Biochemist: The target is p53 and DNA damage-regulated protein 1 from Calanoida: MESNEVLLLLQGLETAGEKVLTIRQEVVDLDRRRNSNREAIRSLKNMSKVKDMSSEKVWIAVGNTFLHIPFTLAEERLEQDQKALDISINKLRSRLKDRVNDLRDIEGKKELQGFGLKALDRHELEMVHQTIQSNIPQTKKFDANQF

The starting antibody Fv, numbered sequentially along each chain, is: VH: QVQLVQSGAEVKKPGSSVKVSCKASGGSISKLLISWVRQAPGQGLEWMGWILQIFGLKNYAQKFQGRVIITADESSNTAYMELNSLKSEDTAVYYCAKARYYYNYENIVRLYLQFDIWGQGTMVTVSS VL: DIVLTQTPLSLPVSLGDQASISCRSSQSLVGSAAKDRFHWYLQKPGQSPKLLIYKVSTRASGVPDRFSGSGSGTDFTLKISRVEAEDLGVYFCSQDDPDDKATFGAGTKLELK

The two are predicted to dock like this:
């Protein structure tokens, strides 16, 4: 029963937990962009229903910058970004599942080694996932109609 | 209600620079679409450029590209217009004015250059 | 660049007259979204300009209904049904292009005969 073995196991738990939090934050960030794109596409469609926008331009955020592009191209550009985001989010969610399983495997090792620690039950795992999710701030919305 | 208050009159020599300030109240300067417009004595209005600092957006009239610098400082809630290499033809009243814009999340901005609030104007005289 | 040509440059009137000011654009404003780009301002003596009408025909807050705007394509008109003393000054038309650059007309001075 070596204190060195207990320390290595606890370090493994910390590392696995950090990986889960990092991937979760990346998913949240990309999901915010996907939601913003969905609302932007809806707004562009609503504008074109009310007015002939074929000669107009709009400022569209792409990555960290705004592009001033023709209105008729804006929807296509946002749809392309939306498809890329869907792919990236799906890949990250698969990796998140793997990292959560790594965490559960480490907890099973602690129980097998007789440390007196229990693997988290389903309810406890749900509370950990809820805590991680609830600590991620929501994107602040800016209402341009105030200006 | 947004209000714009400008710095006082200035007298400058040809070849020098001037920096006119426009302090906002009733709103954050970084969230306001601020434009600069000048008027030579007895003449019409001439648009110079605008800034929308919260998104890092600027635009300048081609005539002033390379001579004009428009900035905004959130800590002092003040916009600035700097005009370099002054000539006698730059003698004018310089106005800051607020326009409107639409913003949907972080993705779409559309500007409406209808100037609904104006500063009181700043006379800049360029004479030798 | 868009050029806005106002006529007349000077419009002498008597109080109570009907007044009409024209603005012609070098580029056609076709479609309802293009109309969002045309505006009128009034500058009274010694004052900053004030927004009078925006989007061709919409009166700004506090502007009396004796002011009306109309037009399409290249031709736009501001009308005052009965001129009052407070209406004297210089009227400017304005247009912004799809690249978010603004242009002003040279102005029309509304003055007493």
């Amino acid at each position: 029963m070596e204190s060195n073995e207990v320390l290595l196991l606890l370090q493994g738990l910390e590392t696995a937990g950090e990986k889960v939090l990092t991937i979760r934050q990346e998913v949240v960030d990309l999901d915010r962009r996907r939601n913003s794109n969905r609302e932007a596409i809806r707004s562009l469609k609503n504008m074109s229903k009310v007015k002939d926008m074929s000669s107009e331009k709009v400022w569209i955020a792409v990555g960290n910058t705004f592009l001033h592009i023709p209105f008729t191209l804006a929807e296509e550009r946002l749809e392309q970004d939306q498809k890329a985001l869907d792919i990236s989010i799906n890949k990250l969610r698969s990796r998140l599942k793997d990292r959560v399983n790594d965490l559960r495997d480490i907890e099973g090792k602690k129980e097998l080694q007789g440390f007196g620690l229990k693997a988290l039950d389903r309810h406890e795992l749900e509370m950990v996932h809820q805590t991680i999710q609830s600590n991620i701030p929501q994107t602040k919305k800016f209402d341009a109609n105030q200006f | 209600q947004v209000q714009l208050v400008q710095s006082g009159a200035e007298v400058k020599k040809p070849g020098s620079s001037v920096k006119v300030s426009c302090k906002a109240s009733g709103g954050s300067i970084s969230k306001l679409l601020i434009s600069w417009v000048r008027q030579a004595p007895g003449q019409g209005l001439e648009w110079m450029g605008w800034i929308l600092q919260i998104f890092g957006l600027k635009n300048y009239a081609q005539k002033f590209q390379g001579r004009v610098i428009i900035t905004a400082d959130e800590s002092s809630n003040t916009a600035y217009m700097e005009l370099n290499s002054l000539k006698s033809e730059d003698t004018a009243v310089y106005y800051c004015a607020k326009a409107r814009y639409y913003y949907n999340y972080e993705n779409i901005v559309r500007l409406y250059l209808q100037f609904d609030i104006w500063g009181q104007g700043t006379m800049v005289t360029v004479s030798s | 660049d868009i050029v806005l040509t106002q006529t007349p440059l000077s419009l002498p009137v008597s109080l109570g007259d009907q007044a009409s000011i024209s603005c012609r654009s070098s580029q056609s404003l076709v479609g309802s979204a293009a109309k969002d780009r045309f505006h009128w301002y009034l500058q009274k003596p010694g004052q900053s300009p004030k927004l009078l009408i925006y989007k061709v025909s919409t009166r700004a807050s506090g502007v009396p209904d004796r002011f009306s705007g109309s037009g399409s394509g290249t031709d736009f008109t501001l009308k005052i049904s009965r001129v009052e003393a407070e209406d004297l000054g210089v009227y400017f038309c304005s247009q912004d292009d799809p690249d978010d650059k603004a242009t002003f007309g040279a102005g029309t001075k509304l003055e007493l005969k």

Structural biologist: Every structure and outcome here is a computational prediction, not an assay result.

Biochemist: With H: and L: marking the binder's heavy and light chains, and target residues unprefixed, take H:K98->Q, H:Y102->R and L:R37->S. H:K98 hydrogen-bonds to the F147 backbone, H:Y102 rests against M47, and L:R37 forms a salt bridge with E56. Is this variant a stronger binder than the start?

Structural biologist: No, it is predicted to be weaker, with no reliable pose. Losing the salt bridge may contribute, but the replacements can't be separated.

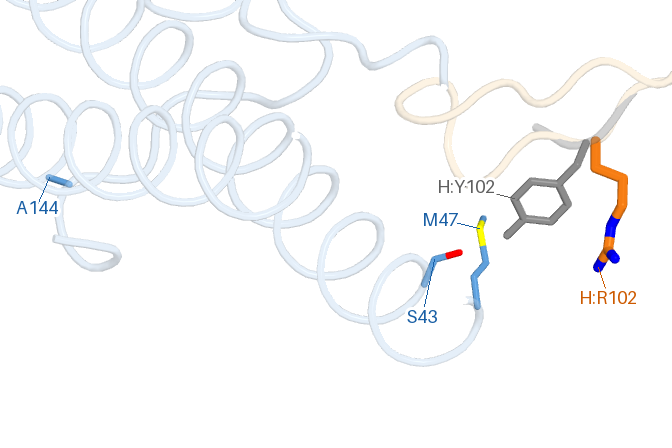
H:Y102->R near S43, M47 and A144, with the old side chain gray, the new one orange and target residues blue. Dashes in these pictures mark polar contacts in a single prediction; a bond that most other predictions lack is treated as absent in the text.

Biochemist: H:L57 lies against W59 and F66, while H:L111 grazes W59. Are H:L57->S and H:L111->D likely to make the binder stickier?

Structural biologist: No, it is modelled as less sticky. Its placement is uncertain, but polar side chains probably suit this aromatic patch poorly.

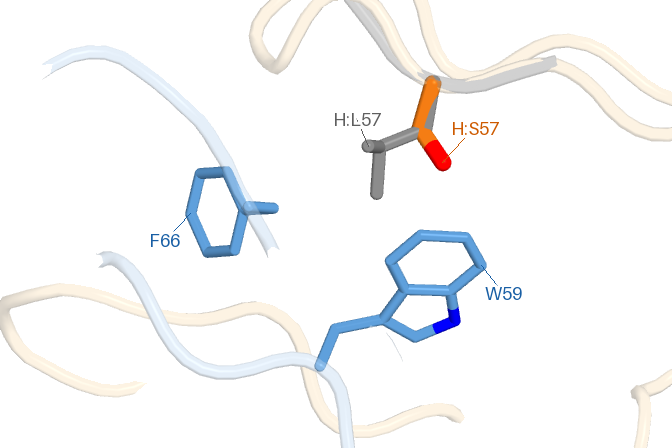
H:L57->S beside W59 and F66, laid onto the earlier pose.

Biochemist: L:A33 touches K51 and E56. How does L:A33->D alter the interaction?

Structural biologist: The predicted interaction is essentially unaltered, so alanine stays. Aspartate pairs with K51 but also sits against the negative E56, and attraction and repulsion may cancel.

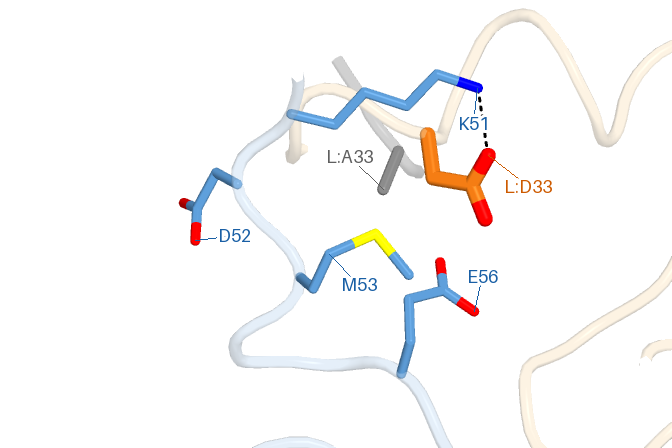
L:A33->D beside K51 and E56.

Biochemist: H:I108, in CDR-H3, nestles against the helical residues A40 and L44. Does H:I108->A reduce affinity?

Structural biologist: Yes, computed affinity decreases. No dependable pose emerges, though alanine is plausibly too small to cover that nonpolar surface.

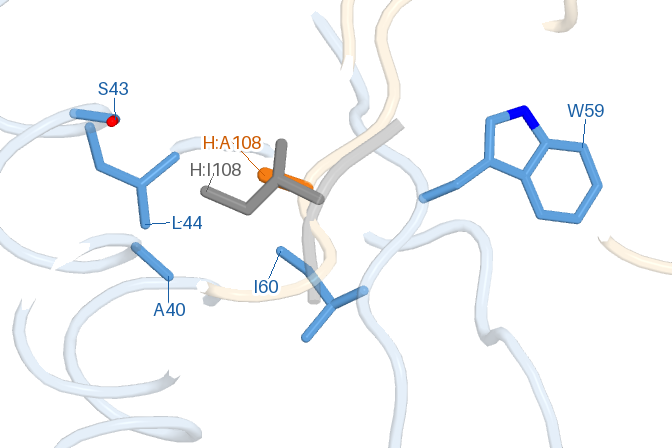
H:I108->A near A40, L44 and I60, laid onto the earlier pose.

Biochemist: H:K31 brushes F147, H:N104 hydrogen-bonds to S43, and L:D36 forms a salt bridge with K51. What's the likely effect of H:K31->V, H:N104->L and L:D36->Q?

Structural biologist: A predicted loss in binding. The new contacts are unclear, but leucine can't make that hydrogen bond, nor glutamine that salt bridge. Either could matter.

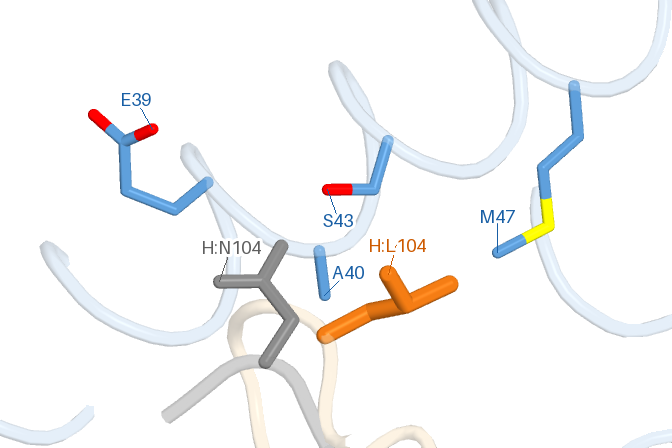
H:N104->L near S43 and M47, laid onto the earlier pose.

Biochemist: H:Y105 leans on E39 and K141. Is the H:Y105->R variant a stronger binder than the best design so far?

Structural biologist: No, it is predicted to be equivalent and isn't kept. Arginine could in principle pair with E39, but no trustworthy pose supports that.

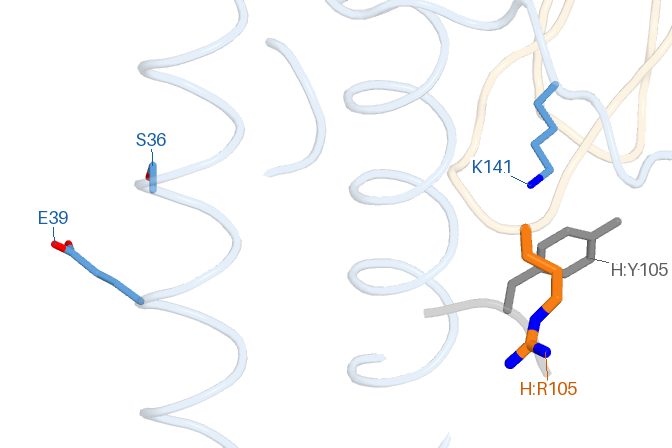
H:Y105->R near S36, E39 and K141.

Biochemist: L:P98, in CDR-L3, hydrogen-bonds to H68 through its backbone. Is L:P98->E likely to make the binder stickier?

Structural biologist: No, it is expected to be less sticky, and its pose is unresolved. Proline's rigidity may hold the loop in shape for that bond.

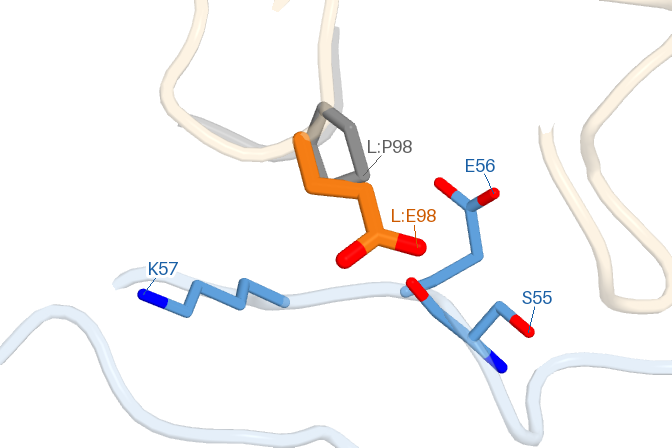
L:P98->E near S55, E56 and K57, laid onto the earlier pose.

Biochemist: H:E106 skims A61 and F66. H:N107 touches S36 and A40, hydrogen-bonds to N37 and pairs backbones with A61, while H:I108 meets A40 and L44. How do H:E106->N, H:N107->I and H:I108->V alter the interaction?

Structural biologist: The predicted interaction is enhanced, making this the best design so far. H:N106 remains peripheral. H:I107 keeps the backbone bond and fits against S36, N37, A40 and L78, while H:V108 shifts to V58. H:R110 gains contact with M47 and V58, and H:L111 settles onto W59. Better nonpolar packing across helix and strand may explain it, though no single replacement can take credit.

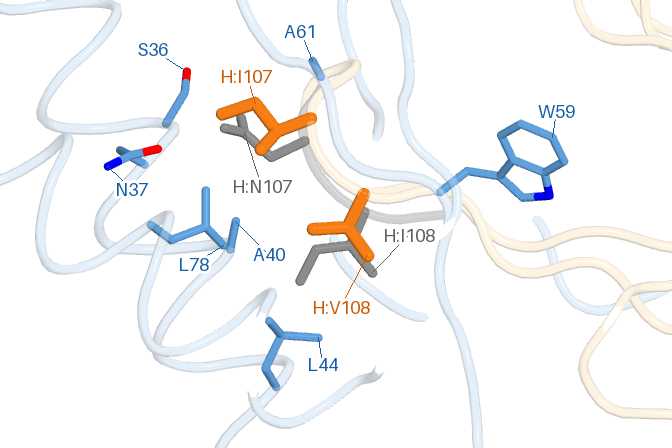
H:N107->I and H:I108->V among S36, N37, A40, L44, A61 and L78.

Biochemist: In that design, H:Y103 touches and hydrogen-bonds to N145, and L:R37 still pairs with E56. Do H:Y103->I and L:R37->M reduce affinity?

Structural biologist: Yes, computed affinity falls sharply, leaving no credible pose. Both variants lacking L:R37 fare badly, which implicates its salt bridge, although neither isolates it.

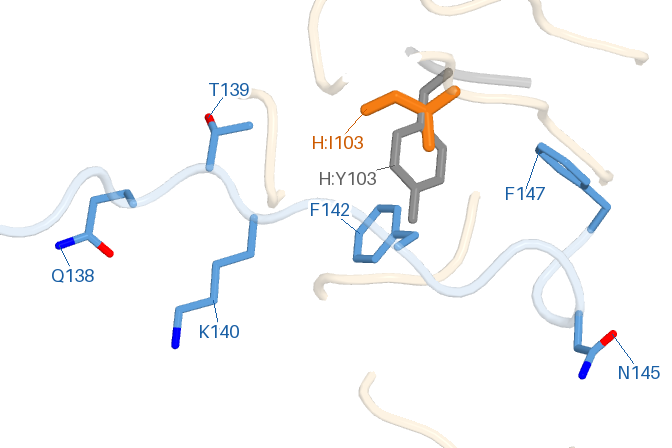
H:Y103->I near F142, N145 and F147.

Biochemist: H:L57 covers W59 and F66, H:L111 meets W59, and L:S32 touches K51. What's the likely effect of H:L57->V, H:L111->K and L:S32->Q?

Structural biologist: A large predicted loss in binding. The geometry is uncertain, but shortening one leucine and swapping the other for a charge may spoil the packing around W59. The glutamine could also contribute.

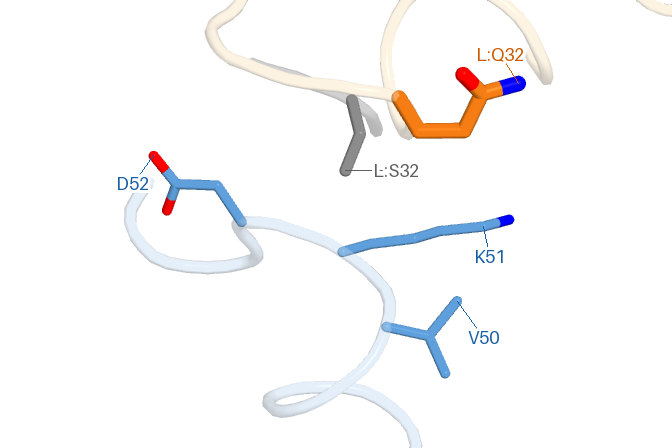
L:S32->Q beside V50, K51 and D52.

Biochemist: H:I54 has no consistent target contact. Is the H:I54->M variant a stronger binder than the best design so far?

Structural biologist: No, it is modelled as equivalent, so isoleucine stays. Methionine finds no lasting partner either, which may be why. H:R110 loses V58 and H:L111 loses W59, at no apparent cost.

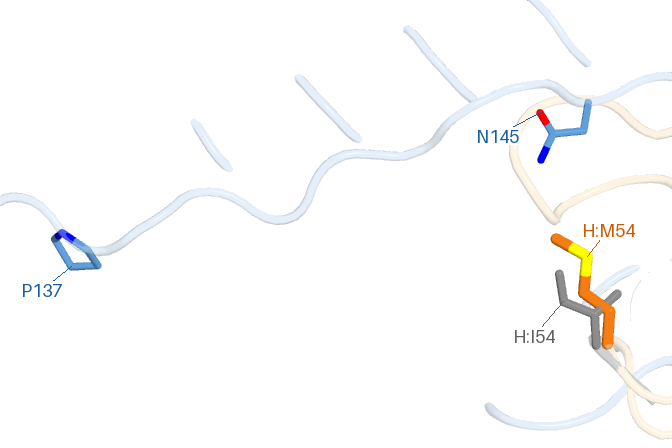
H:I54->M with P137 and N145.

Biochemist: L:P98 now lies against S55 and E56, besides bonding to H68. Is L:P98->H likely to make the binder stickier?

Structural biologist: No, it is predicted to be far less sticky, with no settled pose. Histidine adds bulk and frees the backbone, perhaps distorting the loop.

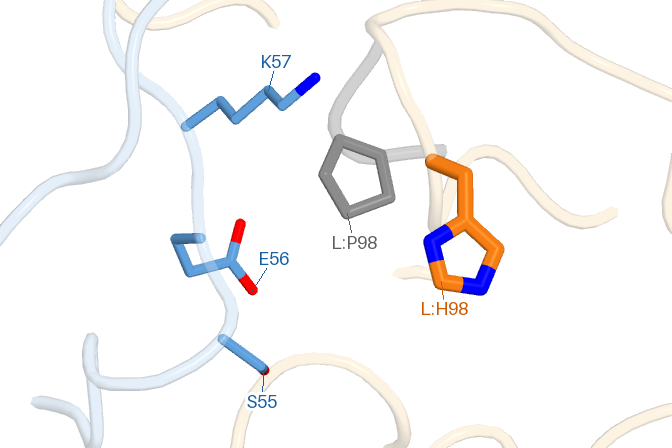
L:P98->H near S55, E56 and K57.

Biochemist: Starting from those same proline contacts, how does L:P98->R alter the interaction?

Structural biologist: The modelled interaction is diminished. Arginine makes no stable contact, and although H:I54 reaches F142, H:R110 ends up near the similarly positive K51. Acidic, aromatic and basic replacements all do worse, suggesting that proline's shape is what counts.

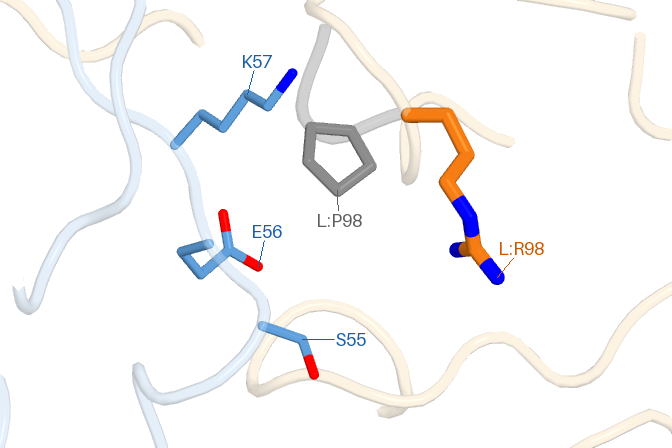
L:P98->R near S55, E56 and K57.

Biochemist: H:Y102 currently rests on Q146. Does H:Y102->F reduce affinity?

Structural biologist: No, computed affinity seems steady, and tyrosine stays. Phenylalanine meets S43, M47 and A144 instead. H:N104 gains E39 and H:R110 gains M53, while H:L111 loses W59. The hydroxyl appears dispensable, with one set of contacts traded for another.

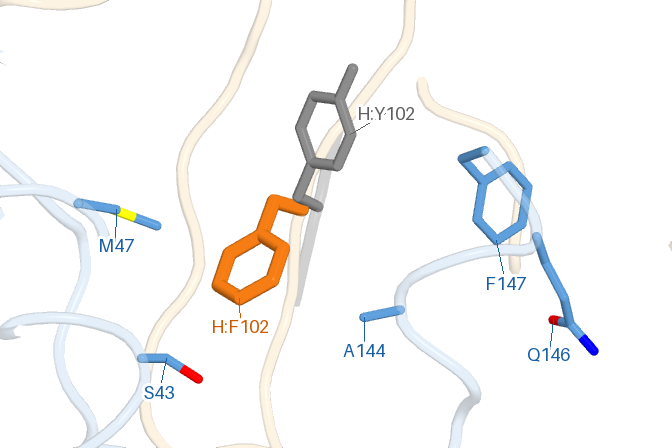
H:Y102->F among S43, M47, A144 and Q146.

Biochemist: H:Y105 now touches S36, E39 and T139. What's the likely effect of H:Y105->S?

Structural biologist: A predicted gain in binding, so serine is carried forward. It retains S36 and hydrogen-bonds to E39. H:I54 and H:F55 gain F142 and H:Y103 gains D143, though H:L111 loses W59. A small polar residue may let its neighbours settle in a way that bulky tyrosine or arginine doesn't.

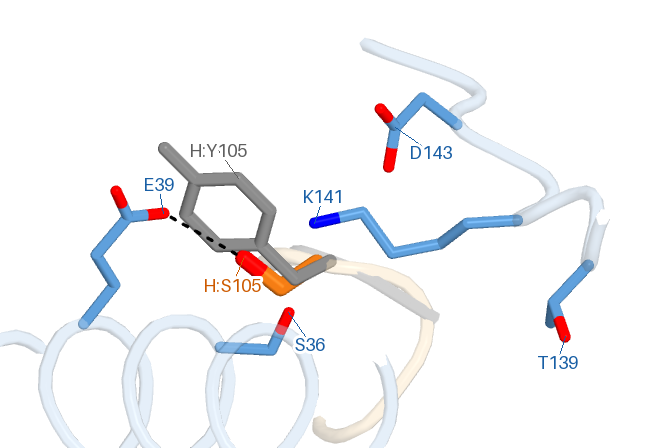
H:Y105->S near S36, E39 and T139.

Biochemist: L:A33 still sits against K51 and E56. Is the L:A33->S variant a stronger binder than the best design so far?

Structural biologist: No, it is predicted to be weaker. Serine hydrogen-bonds to E56 but lets go of K51, and H:N104 loses its packing with S43. Alanine and aspartate both engage K51, so that contact may outweigh the new bond.

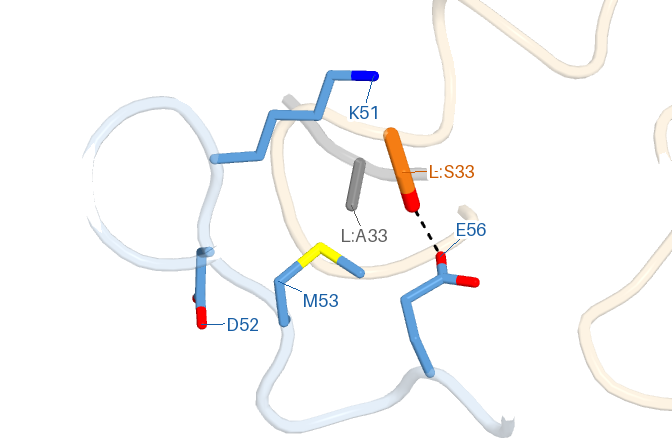
L:A33->S beside K51 and E56.

Biochemist: H:Y103 touches D143 and A144, hydrogen-bonding to the latter's backbone. H:V109 pairs backbones with W59 and contacts F66. Are H:Y103->K and H:V109->L likely to make the binder stickier?

Structural biologist: Yes, it is predicted to be stickier, and both are kept. H:K103 lies against F142, while H:L109 keeps the backbone bond and packs against both W59 and F66. H:N104 trades S43 for M47, H:I107 adds packing with A61, and H:V108 reaches I60, while H:Y102 loses M47 and H:S105 loses S36. Leucine may fill the aromatic patch better, but its share can't be separated from lysine's.

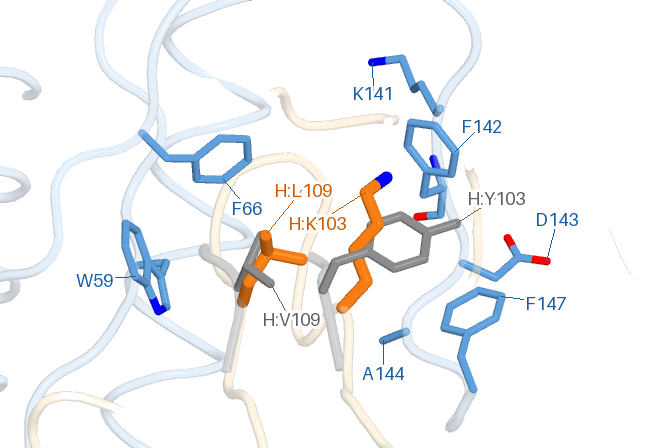
H:Y103->K and H:V109->L with W59, F66, F142, D143 and A144.

Biochemist: Which design is best overall?

Structural biologist: The one carrying H:Y103->K, H:Y105->S, H:E106->N, H:N107->I, H:I108->V and H:V109->L. It is predicted to bind far better than the start, with moderate confidence in its interface. Its sequence is: VH: QVQLVQSGAEVKKPGSSVKVSCKASGGSISKLLISWVRQAPGQGLEWMGWILQIFGLKNYAQKFQGRVIITADESSNTAYMELNSLKSEDTAVYYCAKARYYKNSNIVLRLYLQFDIWGQGTMVTVSS VL: DIVLTQTPLSLPVSLGDQASISCRSSQSLVGSAAKDRFHWYLQKPGQSPKLLIYKVSTRASGVPDRFSGSGSGTDFTLKISRVEAEDLGVYFCSQDDPDDKATFGAGTKLELK

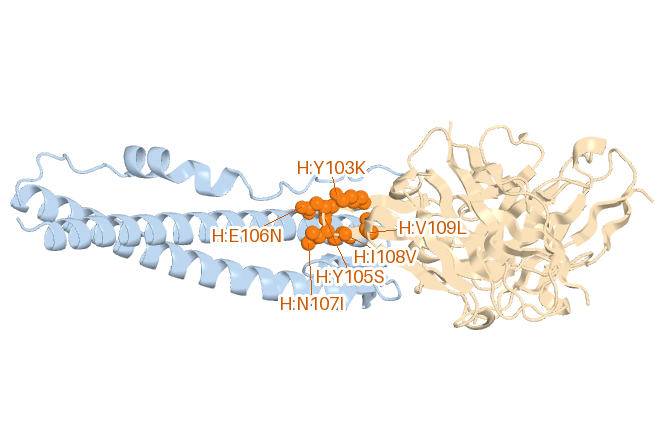
The final complex, with the target pale blue, the binder pale orange and side chains that differ from the start as orange spheres.

Biochemist: What does this target want from a binder?

Structural biologist: The predictions favor a CDR-H3 that pairs backbones with the target's strand at W59 and A61, with sizeable aliphatic side chains at H:I107, H:V108 and H:L109. H:W50, H:F55 and H:L57 complete the hydrophobic cover over W59 and F66. Beside E39 they favor a small polar residue, H:S105, while H:K103 and H:Y101 lie against F142 and F147 respectively. Only the serine's benefit is shown in isolation.

Around that core, they favor keeping complementary charges: L:D36 with K51, L:R37 and H:R110 with E56, and L:D99 with K57. They argue against replacing L:P98, shrinking H:108 to alanine or putting serine at L:33. Less certainly, since those replacements come in groups, they also discourage breaking the salt bridges or putting polar or charged residues in place of the leucines beside W59.